# Fitting a minibinder to a MADF domain, mutation by mutation

How do you cover a protein surface where oily and aromatic side chains sit right beside charged ones? Burying the oily groups is favorable, but stripping water from a charge is costly unless it finds a partner. That is the problem posed by this site on a MADF domain-containing protein from Neoptera, approached here with a three-helix, 93-residue minibinder. Every structure and binding outcome below is a computed prediction, and none comes from an experiment.

Target sequence: MEWSNETVLQFLDFYEQESLIWKPWLSDHKNRNLVFDAWKRIEKNMGGKYSVTELKKKKDSLMASFRACNNKVKESTKSGAGTEDIHI

Starting binder: MSEERRRALEAFRALLERLEDDPDGEEVLGAFEMLSIIAVLRVLEERRRRPPPPGDEEEEEALIIEALESMIRSSREFLREFERAEEERRRRS

Structure prediction before any mutation:
């Protein structure tokens, strides 16, 4: 299912607020129950429209897109022709 | 591509390369990448709500540079927090 840009930004705002999920230096980051609870809060805040599994898949898709864009920039900088392209 | 955009991109690449070279840094690299995505998307959403005049290439370039600078600021703040946490952890051992 294709997400609108507004839905993507809404998800990312909630994800950022749940720093336990993504700051590995927090002591509770390794607590699987607390991390799961954080994902369930995101699911609830999104209106229950997407499961935790679907939200994790979207995060992975965004990461893959960012890494692909970054690789293109790296290749362009090496060759001396620069085109920045960040796909969301 | 303007020289200002090129400089910002090179600064961001330098931060990324620092993390890619760190043998303990793979999970932190993932967090850094997500924070970078968030920073860029916030700038783009602001511009969608208040779009520049149509066909204004100078304003589009300024938006790209603003997004890059936001990403770099967030990344530097993230790295400072990470380094502080690492130093604190080592002092306890």
């Amino acid at each position: 299912m294709e997400w609108s840009n507004e839905t993507v930004l809404q998800f990312l705002d909630f994800y950022e607020q749940e720093s336990l999920i993504w700051k590995p230096w927090l002591s509770d980051h390794k607590n699987r129950n607390l991390v799961f609870d954080a994902w369930k809060r995101i699911e609830k805040n999104m209106g229950g429209k997407y499961s935790v599994t679907e939200l994790k898949k979207k995060k992975d898709s965004l990461m893959a897109s960012f890494r692909a864009c970054n690789n293109k920039v790296k290749e362009s900088t090496k060759s001396g022709a620069g085109t920045e392209d960040i796909h969301i | 591509m303007s020289e200002e955009r090129r400089r910002a991109l090179e600064a961001f690449r330098a931060l990324l390369e620092r993390l890619e070279d760190d043998p303990d840094g793979e999970e932190v690299l993932g967090a850094f990448e997500m924070l970078s995505i968030i920073a860029v998307l916030r700038v783009l959403e602001e511009r969608r709500r208040r779009p520049p005049p149509p066909g204004d290439e100078e304003e589009e370039e300024a938006l790209i540079i603003e997004a890059l600078e936001s990403m770099i600021r967030s990344s530097r703040e993230f790295l400072r927090e990470f380094e502080r946490a690492e130093e604190e952890r080592r002092r306890r051992s």

A script picks the mutations, which are always in the binder. Each design is made from the current lead, the best binder so far, and compared with it.

## 1. F78Y

Binder Phe78, on helix 3, rests against the target's Trp22 and Trp25. Is there any binding penalty from F78Y?

Prediction: Yes, a penalty. Tyrosine adds only a hydroxyl, but this design has no reliable bound structure to show why that hurts here.

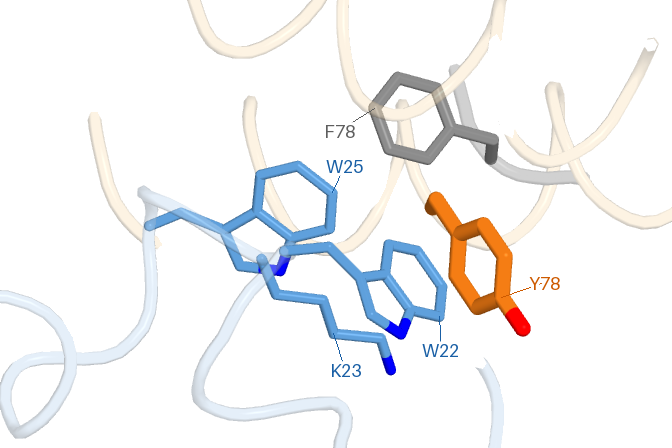
F78Y, with the old side chain in gray, the new one in orange, and target Trp22, Lys23 and Trp25 in blue. The close-ups each come from a single predicted structure, whose polar contacts are dashed; the text follows the consensus of the predictions, so the two can differ.

## 2. E33L

Binder Glu33, on helix 2, touches target Met63, Phe66 and Arg67, forming a salt bridge with the arginine. Does E33L compromise recognition of the target?

Prediction: Yes, recognition is compromised. The new contacts are uncertain. Leucine may give up the salt bridge without fitting well enough to repay the loss.

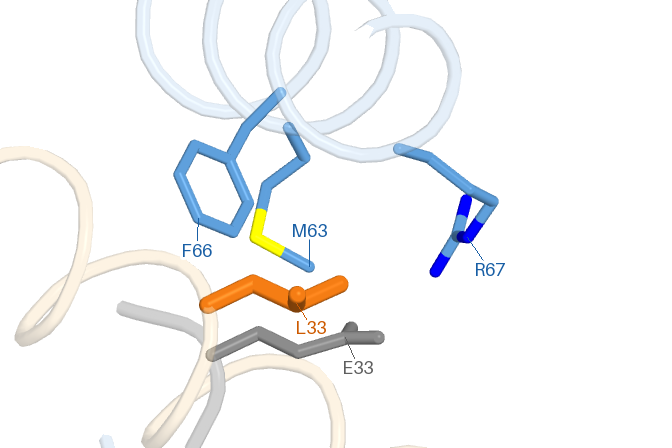
E33L beside target Met63, Phe66 and Arg67.

## 3. E27L, R48A and I64H

Binder Glu27 lies against target Pro24 and hydrogen-bonds to His29. Binder Arg48 grazes target Asn5 and Glu6, while Ile64 makes no lasting contact. Would E27L, R48A and I64H make binding worse or better?

Prediction: Worse. No dependable pose emerges. Leucine cannot keep the His29 hydrogen bond, but any of the three mutations could be responsible.

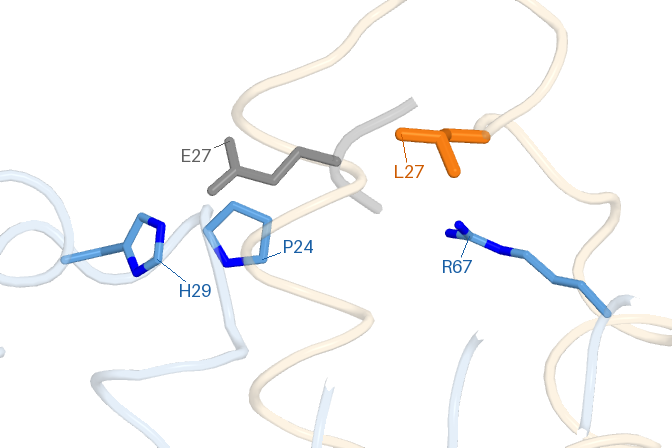
E27L, overlaid on the earlier design's pose, with target Pro24, His29 and Arg67.

## 4. L9M, E20A and E27R

On binder helix 1, Leu9 touches target Val73 and Glu20 pairs with target Lys74. Binder Glu27 meets target Pro24 and His29. Would you expect L9M, E20A and E27R to loosen the binder's hold?

Prediction: Yes, it loosens. The binder's placement becomes doubtful. Removing a salt bridge and reversing a charge are both plausible costs.

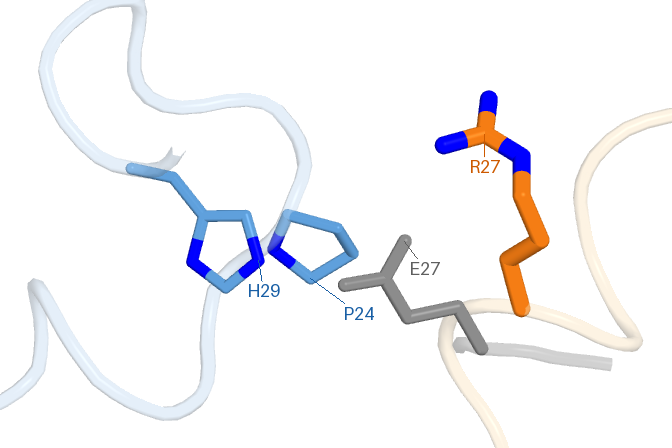
E27R near target Pro24 and His29.

## 5. E20Q and I38Y

Binder Glu20 bridges to target Lys74, and Ile38, on helix 2, sits against target Leu12 and Glu16. Would E20Q and I38Y disrupt binding?

Prediction: Yes, binding is disrupted. Without a trustworthy pose, the lost charge and tyrosine's bulk both remain suspects.

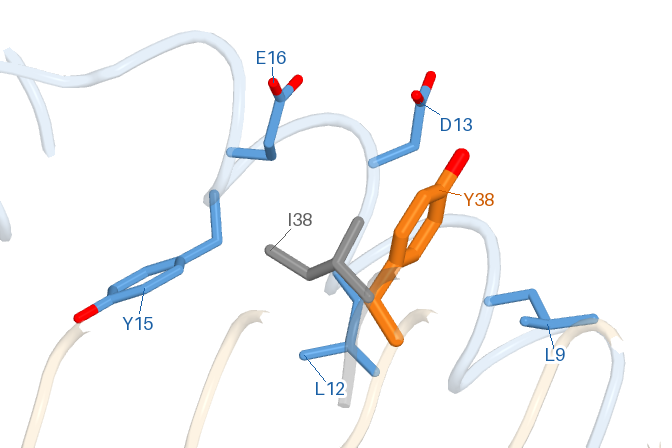
I38Y among target Leu9, Leu12, Asp13, Tyr15 and Glu16.

## 6. A31N

Binder Ala31, on helix 2, nestles against target Trp22. Does A31N carry any binding penalty?

Prediction: Yes, it does. The bound arrangement is unresolved, but a larger, polar side chain may be hard to accommodate so close to the tryptophan.

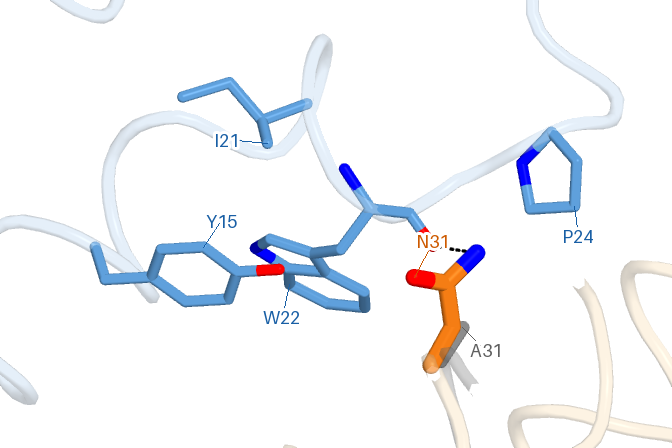
A31N with target Tyr15, Ile21, Trp22 and Pro24.

## 7. R5L, E81I and F82W

Binder Glu81 forms a salt bridge with target Lys23 and a hydrogen bond with Trp25, which binder Phe82 also touches. Binder Arg5 has no regular target partner. Do R5L, E81I and F82W compromise recognition?

Prediction: Yes, recognition suffers. The complex cannot be modelled with confidence. Losing Glu81's polar interactions is one possible cause.

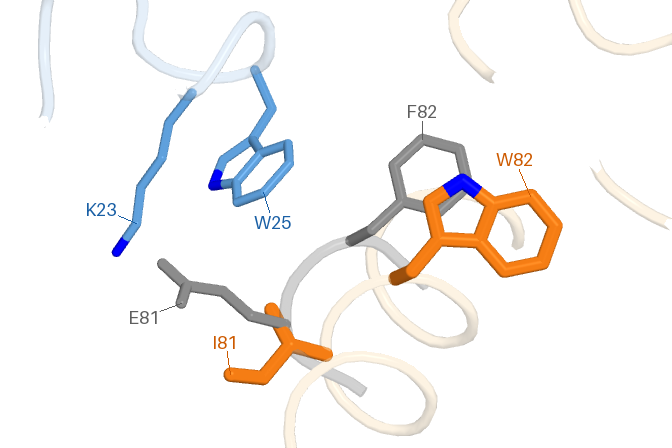
E81I and F82W, overlaid on the earlier design's pose, with target Lys23 and Trp25.

## 8. F82L

Binder Phe82 leans on target Trp25 from helix 3. Hypothetically, would F82L make this binder worse or better?

Prediction: Neither, it comes out about the same. An aromatic ring may be dispensable here, although an uncertain pose weakens that inference. The mutation is not kept.

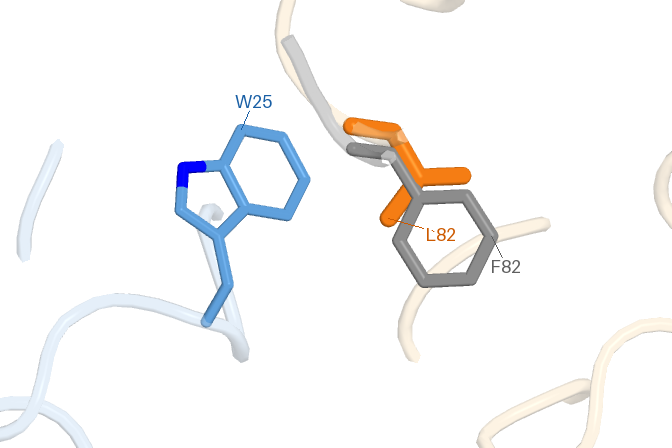
F82L next to target Trp25.

## 9. L41F and A85G

Binder Leu41, on helix 2, contacts the target's Leu9, and Ala85, on helix 3, contacts target Trp25. Would you expect L41F and A85G to loosen the hold?

Prediction: No, the hold is essentially unchanged. Phe41 reaches target Val8, Leu12 and Leu62. Gly85 lets go of Trp25, while binder Arg89 comes into contact with it. Gains and losses may cancel, and the starting binder remains the current lead.

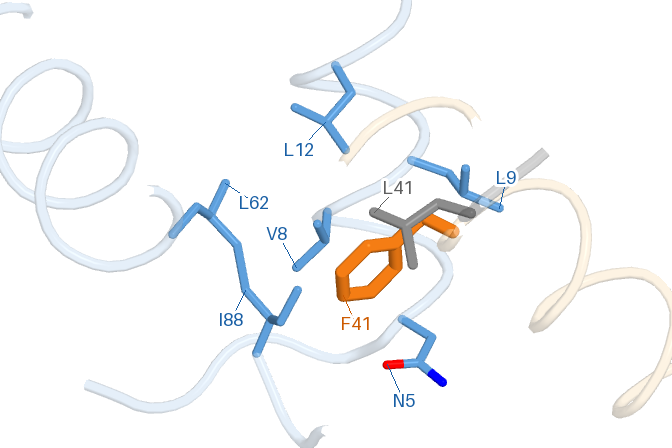
L41F with target residues including Val8, Leu9, Leu12 and Leu62.

## 10. F12Y

Binder Phe12, on helix 1, meets target Phe66. Would F12Y disrupt binding?

Prediction: No, it enhances binding, and this design becomes the current lead. Tyr12 still meets Phe66, while binder Glu27 loses its hydrogen bond to target His29. These contacts do not explain the gain.

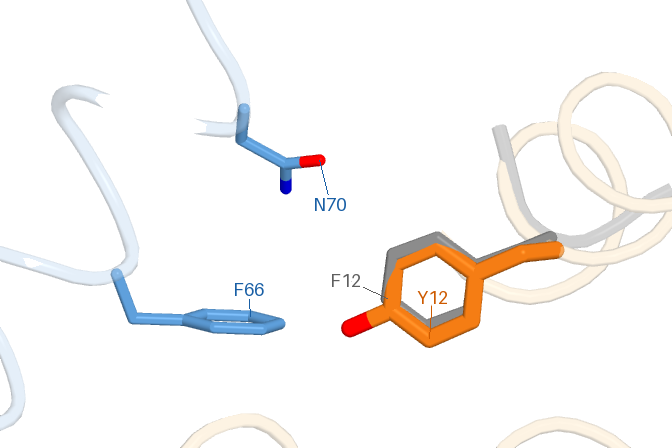
F12Y beside target Phe66 and Asn70.

## 11. R13F and E33I

Binder Arg13, on helix 1, holds its positive charge near that of target Lys74. Binder Glu33 touches target Phe66 and pairs with Arg67. Any binding penalty from R13F and E33I?

Prediction: Yes, a penalty. Phe13 covers target Asn70, Val73 and Lys74, and Ile33 covers Met63, Phe66 and Arg67. Binder Glu27 regains its bond to target His29, and binder Val40 reaches target Ile88. However, binder Tyr12 and Met71 both lose Phe66, which may outweigh those additions.

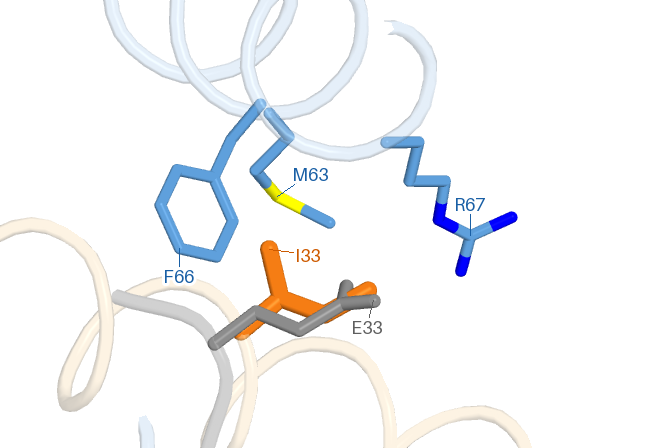
E33I with target Met63, Phe66 and Arg67.

## 12. A31L and M34I

Binder Ala31 adjoins target Trp22, and Met34, one turn along, touches target Tyr15, Lys59 and Met63. Do A31L and M34I compromise recognition?

Prediction: Yes, severely. No convincing pose remains. Leucine may crowd the tryptophan, and branched isoleucine may lack methionine's flexible reach.

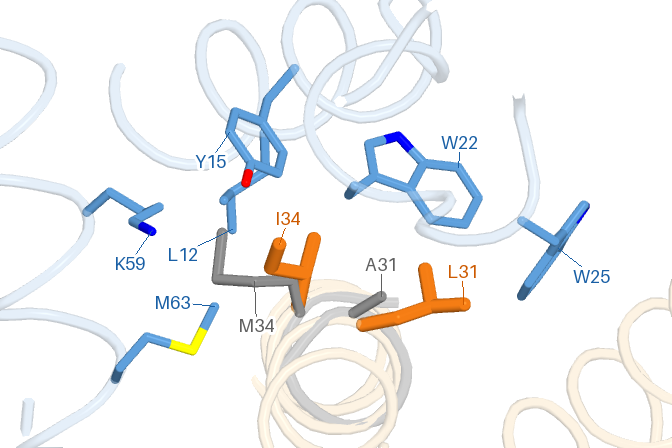
M34I and A31L with target residues including Tyr15, Trp22, Lys59 and Met63.

## 13. L9I and I38V

Binder Leu9 touches target Val73, and binder Ile38 faces target Leu12. Would L9I and I38V make binding worse or better?

Prediction: Far worse. The binder can no longer be placed reliably. Both mutations preserve oily character, which suggests that exact shape matters at one or both positions.

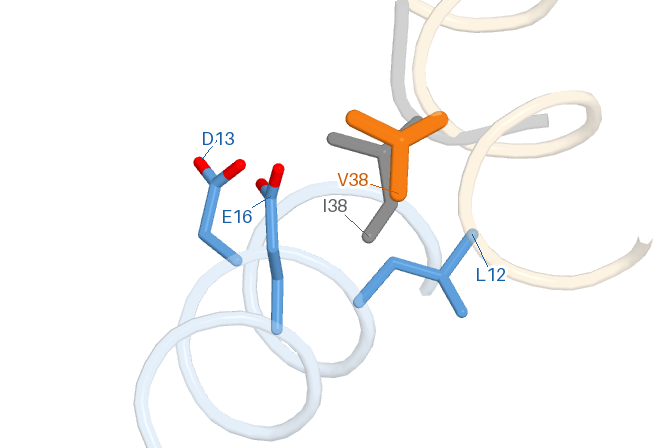
I38V near target Leu12, Asp13 and Glu16.

## 14. L35A and F78Y

Binder Leu35, on helix 2, contacts target Glu16 and Trp22, while Phe78 contacts target Trp22 and Trp25. Would you expect L35A and F78Y to loosen the hold?

Prediction: Yes, it loosens greatly. The geometry is unclear. F78Y is already unfavorable alone in design 1, and shortening Leu35 may strip support from Trp22.

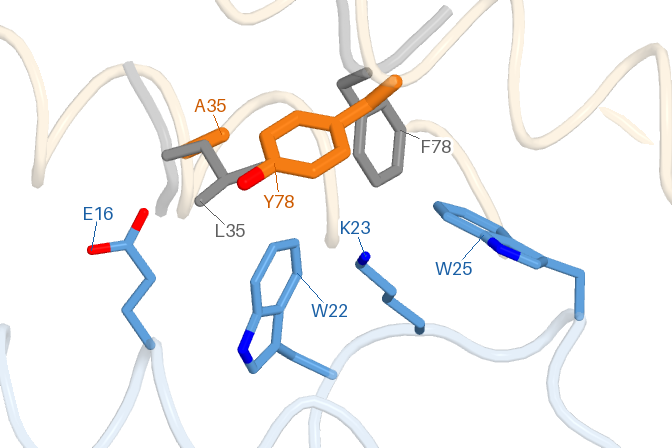
F78Y and L35A with target Glu16, Trp22, Lys23 and Trp25.

## 15. A31G, E33I and F78Y

Binder Ala31 and Phe78 share target Trp22, and Phe78 also touches Trp25. Binder Glu33 meets target Phe66 and bridges to Arg67. Would A31G, E33I and F78Y disrupt binding?

Prediction: No, they enhance binding, and all three join F12Y in the current lead. Gly31 only brushes Trp22, while Tyr78 keeps both tryptophan contacts and hydrogen-bonds to the Trp22 backbone. Ile33 lies against target Met63, Phe66 and Arg67, and binder Glu81 adds packing against target Lys23.

Perhaps removing alanine's methyl lets the tyrosine settle, which would fit F78Y's poor showing whenever Ala31 is present. No design isolates that pairing, so the credit belongs to the combination.

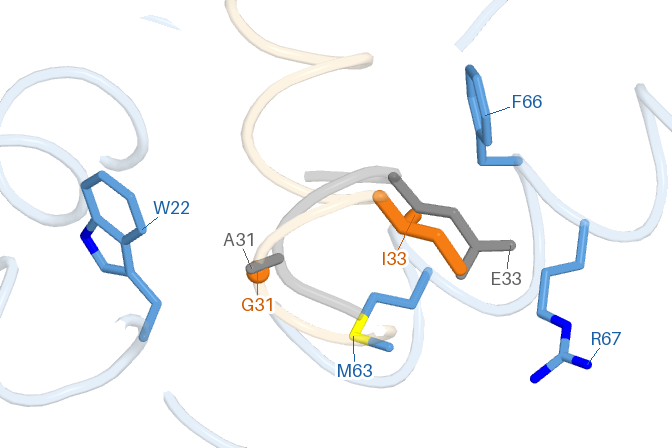
E33I and A31G with target Trp22, Met63, Phe66 and Arg67.

## 16. L35M

Binder Leu35 now rests on target Trp22. Any binding penalty from L35M?

Prediction: None; it's a bonus, and L35M is carried forward. Met35 keeps Trp22 and reaches target Tyr15, although binder Leu41 loses target Leu9. A longer, flexible side chain probably adapts better to these aromatic rings.

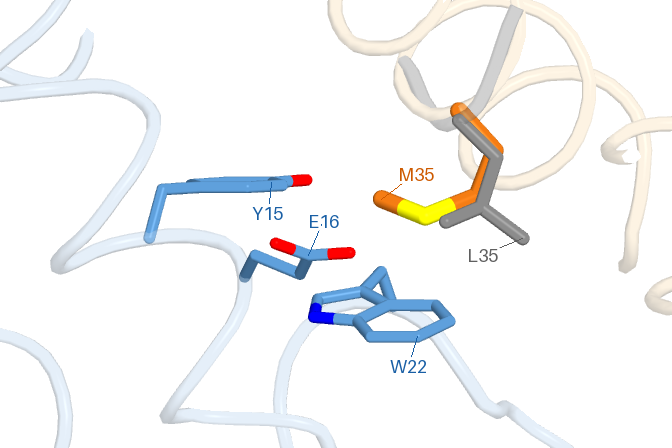
L35M beside target Tyr15, Glu16 and Trp22.

## 17. L9F, L29V and A85L

Binder Leu9 touches target Val73, Leu29 skims target Arg67, and Ala85 touches target Trp25. Do L9F, L29V and A85L compromise recognition?

Prediction: Yes, badly. Each new residue keeps the same partner, and binder Glu81 loses its packing against target Lys23. That hardly explains so large a drop, though extra bulk at position 9 or 85 could strain the fit.

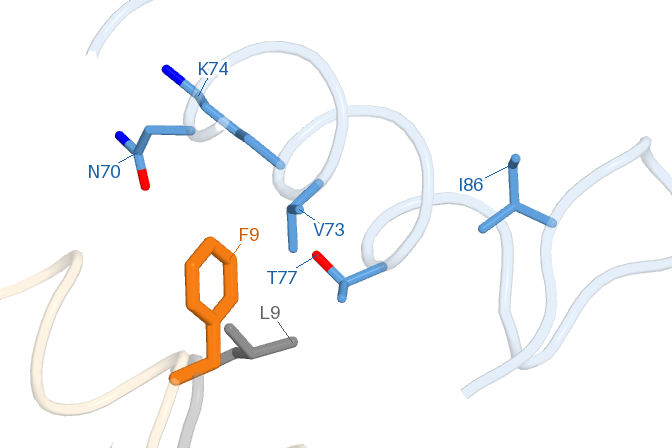
L9F with target residues including Val73, Thr77 and Ile86.

## 18. R13F and L44Q

In the current lead, binder Arg13 lies against target Lys74 and hydrogen-bonds to Thr77. Binder Leu44, on helix 2, has no persistent target contact. Hypothetically, would R13F and L44Q make binding worse or better?

Prediction: Better, and both enter the current lead. Phe13 spreads over target Asn70, Val73 and Lys74, while Gln44 just grazes target Ile88. Replacing a positive charge beside lysine with a broad ring is a plausible benefit. Still, neither mutation is tested alone, and R13F is also part of the unfavorable design 11.

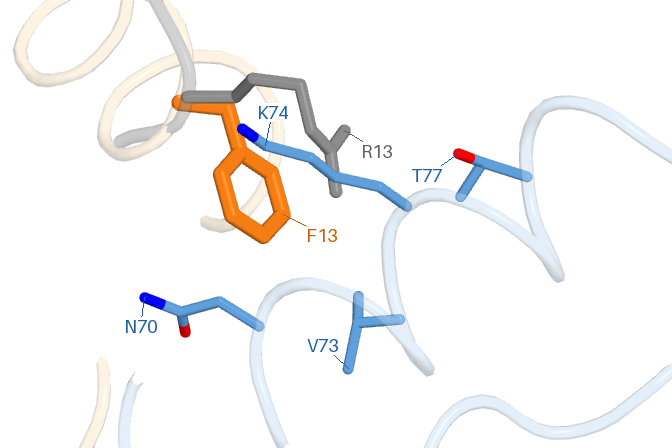
R13F near target Asn70, Val73, Lys74 and Thr77.

## 19. L9I, I65V and R84P

Binder Leu9 now touches target Val73 and Ile86. Ile65 and Arg84, on binder helix 3, have no consistent target partners. Would you expect L9I, I65V and R84P to loosen the hold?

Prediction: Yes, it loosens, so the current lead stands. Ile9 keeps Val73 but loses Ile86, while binder Glu81 gains a hydrogen bond to target Trp25. The lost packing could be responsible, as could proline's tendency to break helices.

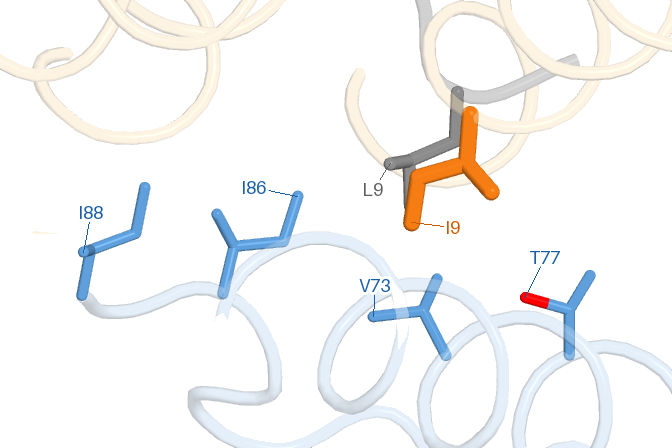
L9I with target Val73, Thr77, Ile86 and Ile88.

## What this target wants

The best binder overall is design 18, predicted to bind far better than the start, with a confidently modelled interface. It carries F12Y, R13F, A31G, E33I, L35M, L44Q and F78Y.

Final binder: MSEERRRALEAYFALLERLEDDPDGEEVLGGFIMMSIIAVLRVQEERRRRPPPPGDEEEEEALIIEALESMIRSSREYLREFERAEEERRRRS

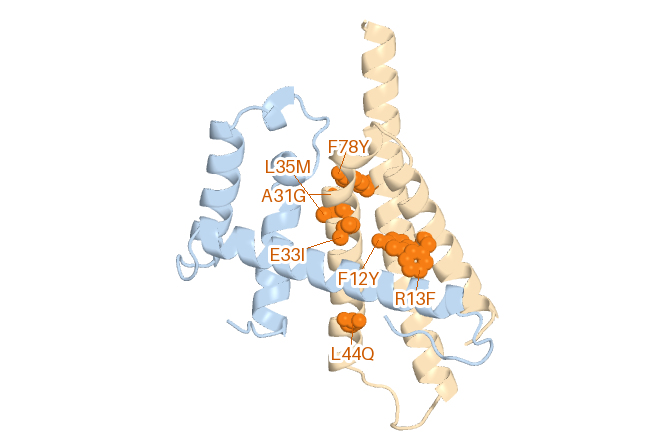
The final complex, with the target in pale blue, the binder in pale orange, and side chains that differ from the start as orange spheres.

The predictions favor a closely fitted, mostly oily face on binder helix 2. Ile33, Met34 and Ile37 gather around target Met63, Ile38 meets target Leu12, and flexible Met35 rests on target Trp22. On helix 1, they favor leucine at position 9 and aromatic rings at 12 and 13, covering the target from Phe66 to Lys74.

Around the target's Trp22 and Trp25, the favored arrangement combines tiny Gly31 with hydrogen-bonding Tyr78, a pairing seen only alongside Ile33. Binder Phe82 and Ala85 also border Trp25, and position 82 appears to tolerate leucine. Complementary charges persist too: binder Arg42 pairs with target Asp13 and Glu16, and binder Glu81 with target Lys23.

The predictions discourage enlarging binder position 31. More tentatively, because these mutations come in groups, they discourage reshaping Leu9, Met34 or Ile38, trimming position 35 to alanine, and putting proline in helix 3. They also favor judging mutations in context, since R13F, E33I and F78Y each appear in designs with weaker predicted binding as well as in the best one.